An arginine on a helix near the end of the chain marks the binding site on this target, a CsbD-like domain-containing protein from Gammaproteobacteria. The binder is a nanobody. All structures and changes in binding described here are computational predictions, not measurements.

Target sequence: MSRILADIIKGKWRELVGTARVVWDELTVAELIGSEGDTQKLANLIEERYQMSHEEAEKQVISFFERSRTL

Starting nanobody: EVQLVESGGGLVQPGGSLRLSCAASGFTTPILGMSWVRQAPGKGLEWVATINLKKGTTDYVDSVKGRFTISRDNAKKSLYLQMNSLRAEDTAVYYCAALAKDPFDPDPLFLYRGQGTLVTVSS

Structure prediction before any mutation:
Amino acid sequence: MSRILADIIKGKWRELVGTARVVWDELTVAELIGSEGDTQKLANLIEERYQMSHEEAEKQVISFFERSRTL
Amino acid sequence: EVQLVESGGGLVQPGGSLRLSCAASGFTTPILGMSWVRQAPGKGLEWVATINLKKGTTDYVDSVKGRFTISRDNAKKSLYLQMNSLRAEDTAVYYCAALAKDPFDPDPLFLYRGQGTLVTVSS
């Protein structure tokens, strides 16, 4: 189950790198591409760069993917 | 109602140029950023270029750097993609996308996408 979800996220991530760059403008394109849309890799980058808890960073990532599915 | 309408696609030979346009209308909150994404035949969507409308910074996927330029008209709500030195692998449907707040949603950000315009690069 989590392998299947991770594959779906990686497929969608190719479309979303630019949107992510606007949302987290302190993360580089290279870092975003290198994360492959992996929730934990993105959360680690956000936690470090924006000085928030890992839990809060993880919530932002999950919310980002949920919103990218609405209109 | 929010609308994004792409135009400017067509058939062009390798090495040629095209300029895509995206007309944005109906936004009641500021647009935070705009992007071009593309879908080649039989493939998934791929990000091409983005402009951050607050900072004015632009970003490109490596395969188009030096050939494509994203820009926005100061008269507003029009986005462009100048595509030079086109290659067969640039053949795709190109979509305009915009990130903006939804005034009725307590969470601030919504991603909008248009219907696409077809670019075919072929001899």
């Amino acid at each position: 189950m989590s392998r299947i979800l991770a594959d779906i996220i990686k497929g969608k991530w190719r479309e979303l790198v630019g949107t992510a760059r606007v949302v987290w403008d302190e993360l580089t394109v290279a870092e975003l591409i290198g994360s492959e849309g992996d929730t934990q890799k993105l959360a680690n980058l956000i936690e470090e760069r924006y000085q928030m808890s890992h839990e809060e960073a993880e919530k932002q990532v999950i919310s980002f993917f949920e919103r990218s599915r609405t209109l | 109602e929010v609308q994004l309408v792409e135009s400017g696609g067509g058939l062009v030979q390798p090495g040629g140029s095209l300029r895509l346009s995206c007309a944005a209308s109906g936004f009641t909150t500021p647009i935070l950023g705009m992007s071009w994404v593309r879908q080649a035949p039989g493939k998934g969507l791929e990000w091409v270029a983005t402009i951050n409308l607050k900072k004015g910074t632009t970003d490109y996927v490596d395969s188009v750097k030096g050939r494509f330029t994203i820009s926005r008209d100061n008269a507003k709500k029009s986005l462009y993609l100048q595509m030079n030195s086109l290659r067969a692998e640039d053949t795709a449907v190109y979509y305009c996308a915009a990130l903006a707040k939804d005034p009725f949603d307590p969470d601030p950000l919504f991603l909008y996408r248009g219907q696409g315009t077809l670019v075919t690069v072929s001899s």

Numbering is sequential along each chain. At the start, the nanobody's CDR3 pairs Asp107 with that arginine, Arg67, and rests Leu99 against target Thr19 and Val22. In CDR2, Lys55 and Asp59 form salt bridges with target Asp25 and Arg21. Framework Trp47 lies against target Glu15, Val17, Gly18 and Val29, while framework Leu45 and Arg113 also meet Glu15. Each candidate makes replacements in the parent sequence, the best nanobody so far.

The first candidate is L32H+D59E. Leu32 in CDR1 grazes target Val22, and Asp59 lies against target Val29 as well as Arg21. The modelled interaction gets weaker. His32 stays peripheral, while Glu59 keeps the salt bridge but no longer packs against Arg21. The longer acid may fit less well, though either replacement could be responsible.

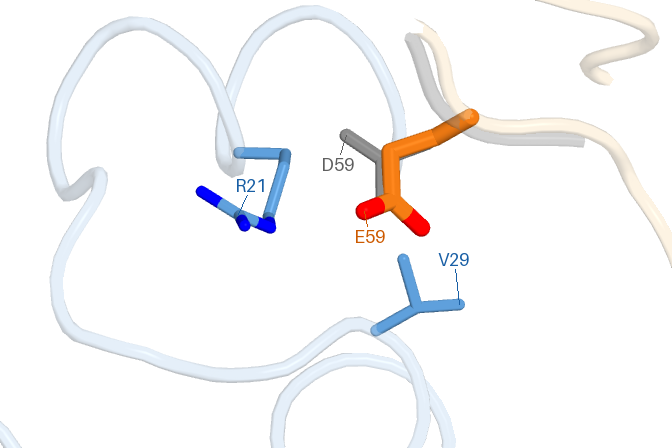
D59E beside target Arg21 and Val29, with the old side chain gray, the new one orange and target residues blue. These views use one predicted model apiece and draw its polar contacts as dashes; the text follows the consensus of the predictions, so the two can differ.

G33V+F110Q alters CDR1 Gly33, which skims target Val22, and CDR3 Phe110, which brushes target Thr70 and Leu71. The modelled interaction becomes far weaker. The nanobody cannot be placed reliably, so there are no new contacts to interpret; crowding by valine where glycine stood is one possibility.

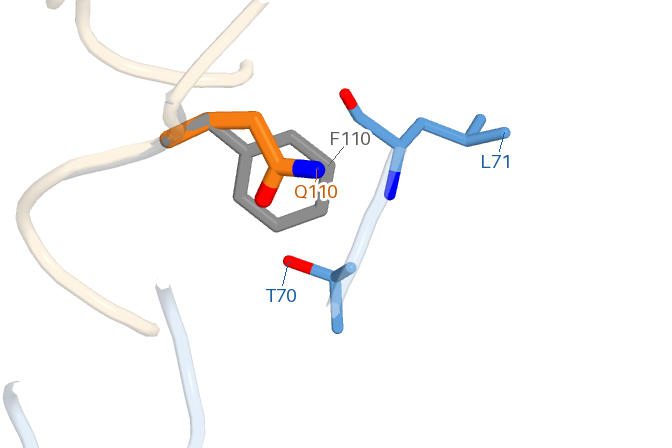
F110Q laid onto the parent's pose, near target Thr70 and Leu71.

P108G removes a CDR3 proline in slight contact with target Arg67. The modelled interaction holds steady. Glycine touches the arginine just as lightly, suggesting that the loop does not need proline's rigidity here.

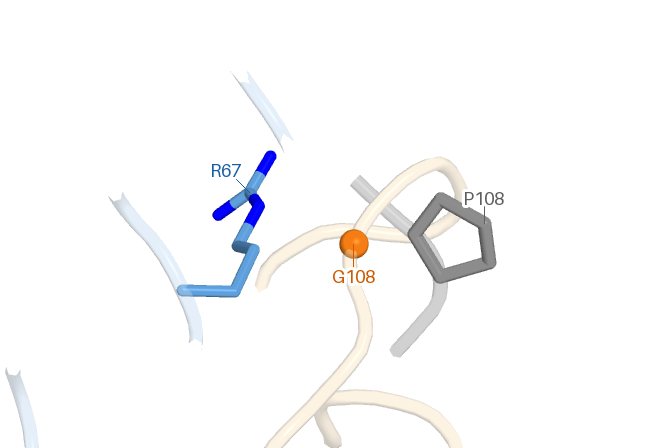
P108G beside target Arg67.

D107N takes the charge from the aspartate that lies against target Arg67 and pairs with it. Little changes in the strength of the modelled interaction. Asn107 has no lasting target contact, so this particular salt bridge appears dispensable.

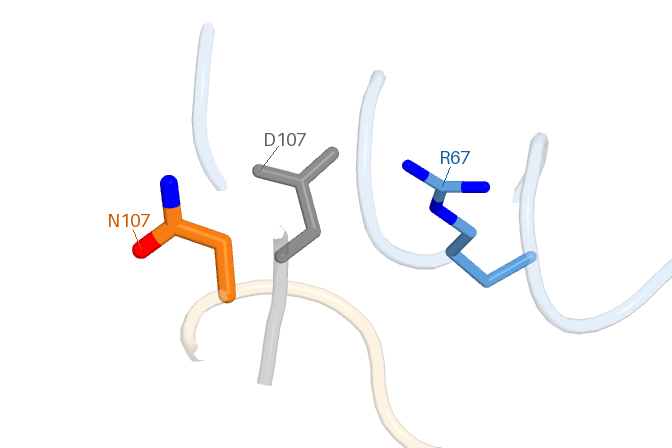
D107N and target Arg67.

F110W enlarges the ring that brushes target Thr70 and Leu71. The modelled interaction stays about level. Tryptophan only grazes target Arg67, and its extra surface apparently finds nowhere to settle.

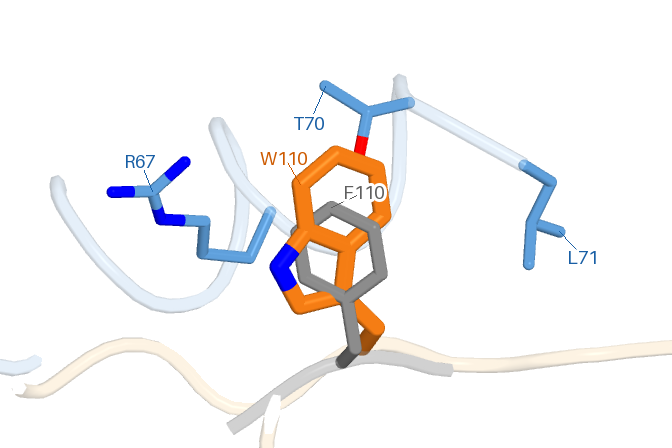
F110W with target Arg67, Thr70 and Leu71.

D59I+L111D replaces both the partner of target Arg21 and a CDR3 leucine loosely touching target Leu16, Thr19, Ser68 and Leu71. A much weaker modelled interaction results. Ile59 meets Arg21 without a salt bridge and Asp111 only skims Leu71, although binder Leu109 gains packing on target Phe64 and Arg67. The lost ion pair and a charge placed in largely nonpolar surroundings are both plausible causes.

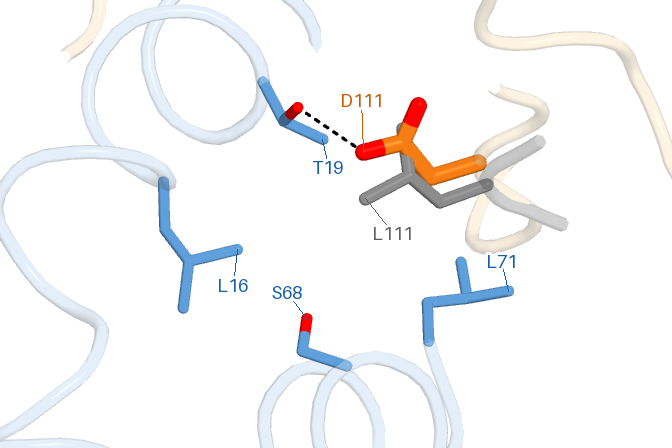
L111D among target Leu16, Thr19, Ser68 and Leu71.

P108A+L111I changes that same leucine along with the proline next to target Arg67. The modelled interaction is essentially unchanged. Ala108 still grazes Arg67, and Ile111 settles against target Thr19 and Ser68, seemingly too small a gain to matter.

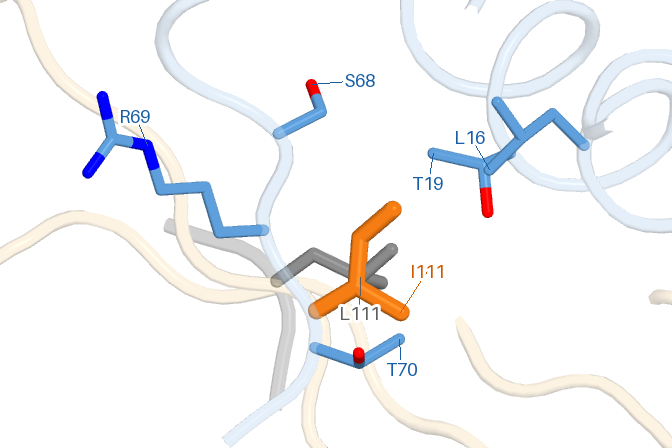
L111I with target Leu16, Thr19, Ser68, Arg69 and Thr70.

P108G+L111M puts different residues at these two lightly engaged positions. The modelled interaction gets stronger, and this candidate becomes the parent sequence. Gly108 remains marginal, but Met111 packs against target Thr19, Phe64, Arg67, Ser68 and Leu71. Since P108G alone was neutral, methionine is the likely source of the gain: its flexible, unbranched chain may reach surface that leucine and isoleucine cannot.

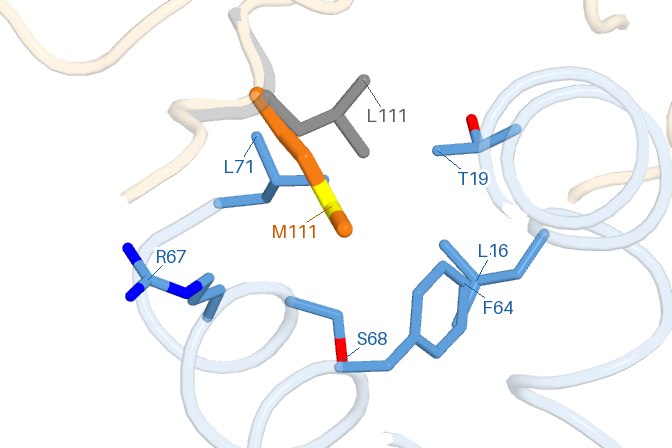
L111M among target Leu16, Thr19, Phe64, Arg67, Ser68 and Leu71.

L32V+D105G shortens the leucine near target Val22 and removes CDR3 Asp105, which in this parent forms a salt bridge with target Arg67. The modelled interaction keeps about the same strength. Val32 still skims Val22, while Arg67 loses its bridges to both Asp105 and binder Asp102. Such pairs may be worth little when water competes for the charges.

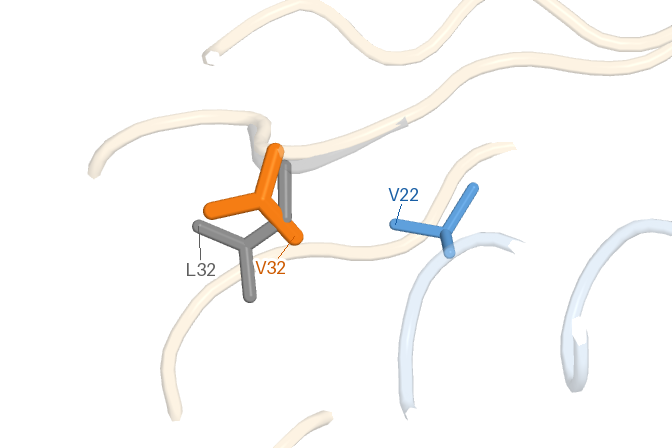
L32V beside target Val22.

G33S adds a small side chain where glycine just reaches target Val22. This weakens the modelled interaction sharply. Ser33 presses on Val22, while binder Asp102 and Asp105 lose their bridges to target Arg67 and Met111 leaves target Phe64. Even serine may shift the nanobody on the helices, which would also fit the earlier result with valine.

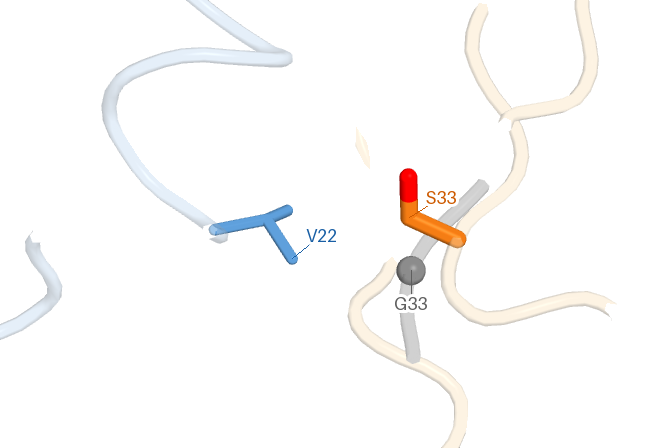
G33S beside target Val22.

K55R+D59Y replaces the CDR2 partners of target Asp25 and Arg21. The modelled interaction is far weaker. Arg55 retains the bridge to Asp25 but not the packing; Tyr59 lies against target Arg21 and Val29 and hydrogen-bonds to the arginine. The missing charge at 59 is a likely cause, though this pair does not isolate it.

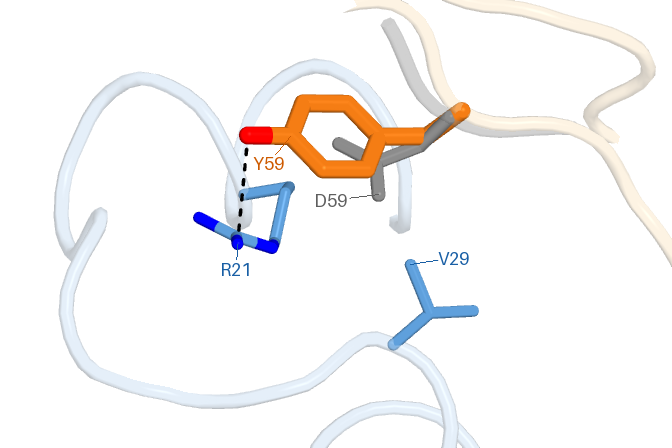
D59Y with target Arg21 and Val29.

F104Y+M111I changes CDR3 Phe104, which has no stable target contact, and the methionine spanning target Thr19, Phe64, Arg67, Ser68 and Leu71. The modelled interaction weakens. Tyr104 remains unengaged and Ile111 keeps only Thr19 and Ser68. Binder Tyr112 gains contact with Leu71, apparently too little to compensate.

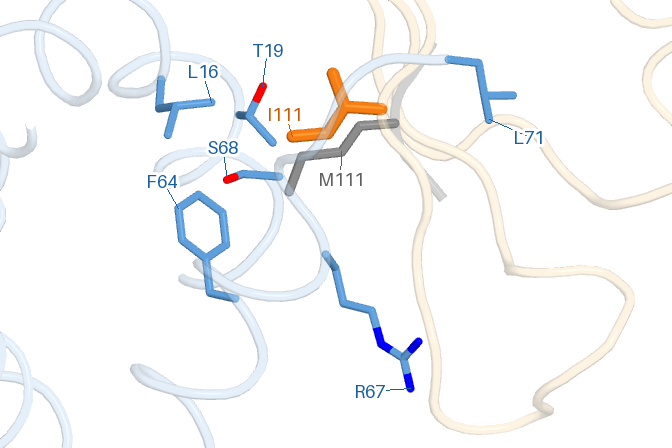
M111I among target Leu16, Thr19, Phe64, Arg67, Ser68 and Leu71.

M111I next replaces that broadly packed methionine on its own. Again the modelled interaction gets weaker, so F104Y is not needed to explain the loss. Ile111 and Tyr112 make the same contacts as in the previous candidate, and binder Asp102 loses its bridge to target Arg67. The shorter, branched side chain probably cannot span the patch.

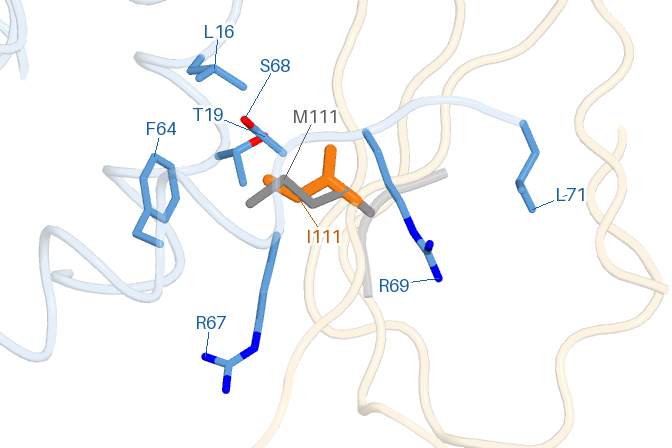
M111I with target residues including Thr19, Phe64, Arg67, Ser68 and Leu71.

K55N+L109Q alters the lysine paired with target Asp25 and a CDR3 leucine with a backbone hydrogen bond to target Arg67. The modelled interaction hardly moves. Asn55 only brushes Asp25, and Gln109 skims target Val23 and Arg67, so neither original contact seems essential.

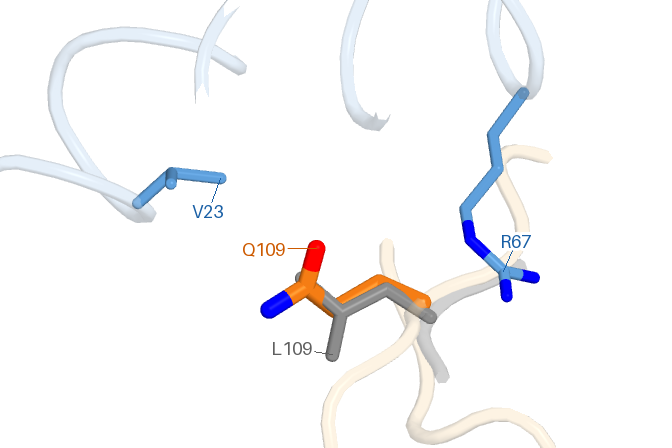
L109Q near target Val23 and Arg67.

D59Q puts a neutral amide in place of the acid that meets target Arg21 and Val29. The modelled interaction gets much weaker. Gln59 packs against both but forms no salt bridge. This points to charge as the main requirement, consistent with the large losses in candidates carrying isoleucine or tyrosine here and the smaller loss with glutamate.

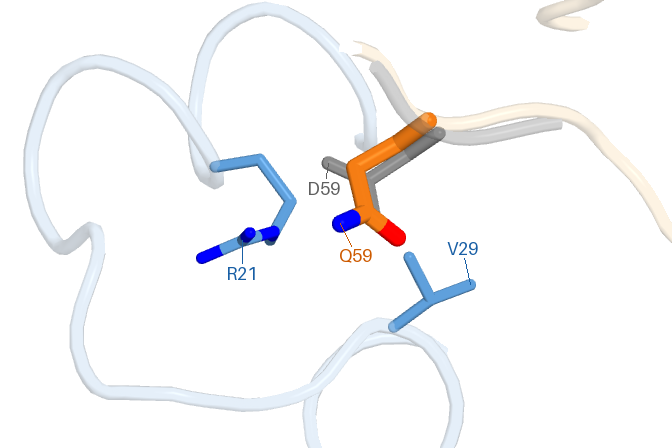
D59Q with target Arg21 and Val29.

F110D exchanges a ring that now only grazes target Thr70 for a short acid. A stronger modelled interaction follows, making this the parent sequence. Asp110 forms a salt bridge with target Arg67. A position where aromatic rings found little to touch seems well placed for an ion pair, though contacts alone do not explain why this bridge helps when others to Arg67 appear dispensable.

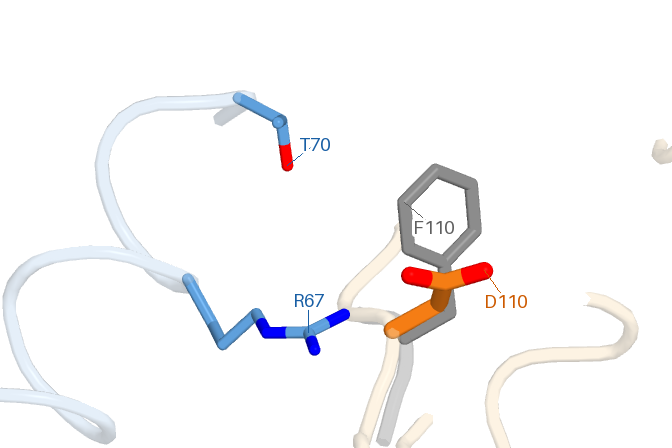
F110D with target Arg67 and Thr70.

S35G trims a CDR1 serine in faint contact with target Gly18 and Thr19. The modelled interaction is about as strong as before. Gly35 makes no persistent contact, suggesting that the serine contributes little.

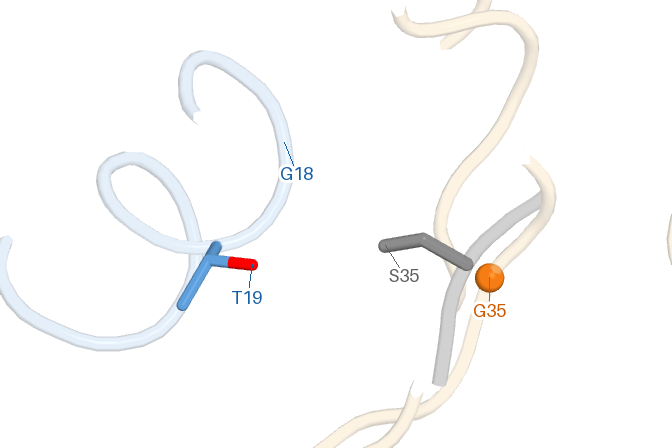
S35G near target Gly18 and Thr19.

L109F enlarges the residue with the backbone hydrogen bond to target Arg67. There is no appreciable change in the modelled interaction. Phe109 keeps that bond and adds packing against target Val23, Phe64 and Arg67; why this brings no benefit is unclear from the contacts.

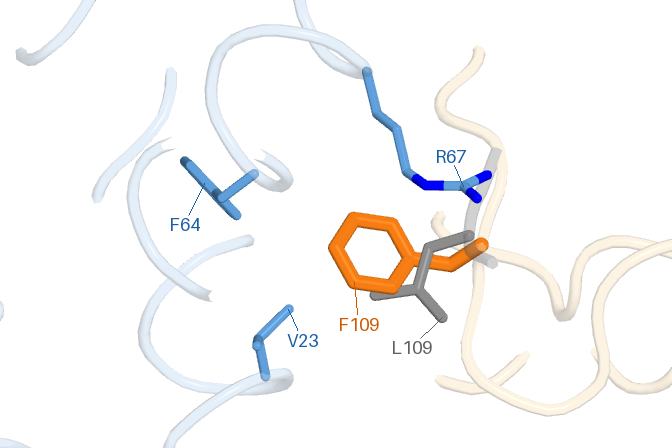
L109F with target Val23, Phe64 and Arg67.

The best design overall carries P108G+F110D+L111M. Its interface is predicted with confidence, and its modelled interaction is far stronger than that of the start.

Final nanobody: EVQLVESGGGLVQPGGSLRLSCAASGFTTPILGMSWVRQAPGKGLEWVATINLKKGTTDYVDSVKGRFTISRDNAKKSLYLQMNSLRAEDTAVYYCAALAKDPFDPDGLDMYRGQGTLVTVSS

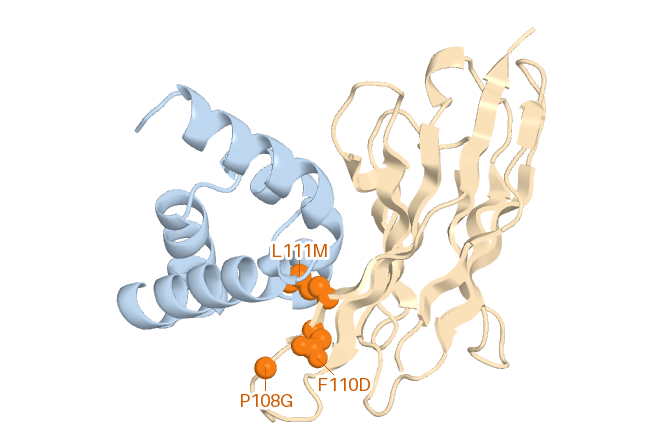
The final complex, with the target pale blue, the binder pale orange and side chains that differ from the start as orange spheres.

Against this target, the predictions favor a binder with aspartate at 59 to pair with target Arg21, aspartate at 110 to pair with target Arg67, and a long, flexible nonpolar methionine at 111 reaching from target Thr19 to Phe64 and Leu71. They also favor glycine at 33, opposite target Val22. Binder Leu45, Trp47, Thr50, Leu99 and Arg113 line the target helix from Arg14 to Val22, though no replacement tests them.

Binder positions 35, 105, 107, 108 and 109 tolerate the replacements tried, as 55 tolerates asparagine, so a contact gained or lost need not change predicted binding. The changes to avoid, on these predictions, are a side chain at 33, a neutral residue at 59 and a shorter, branched residue in place of Met111.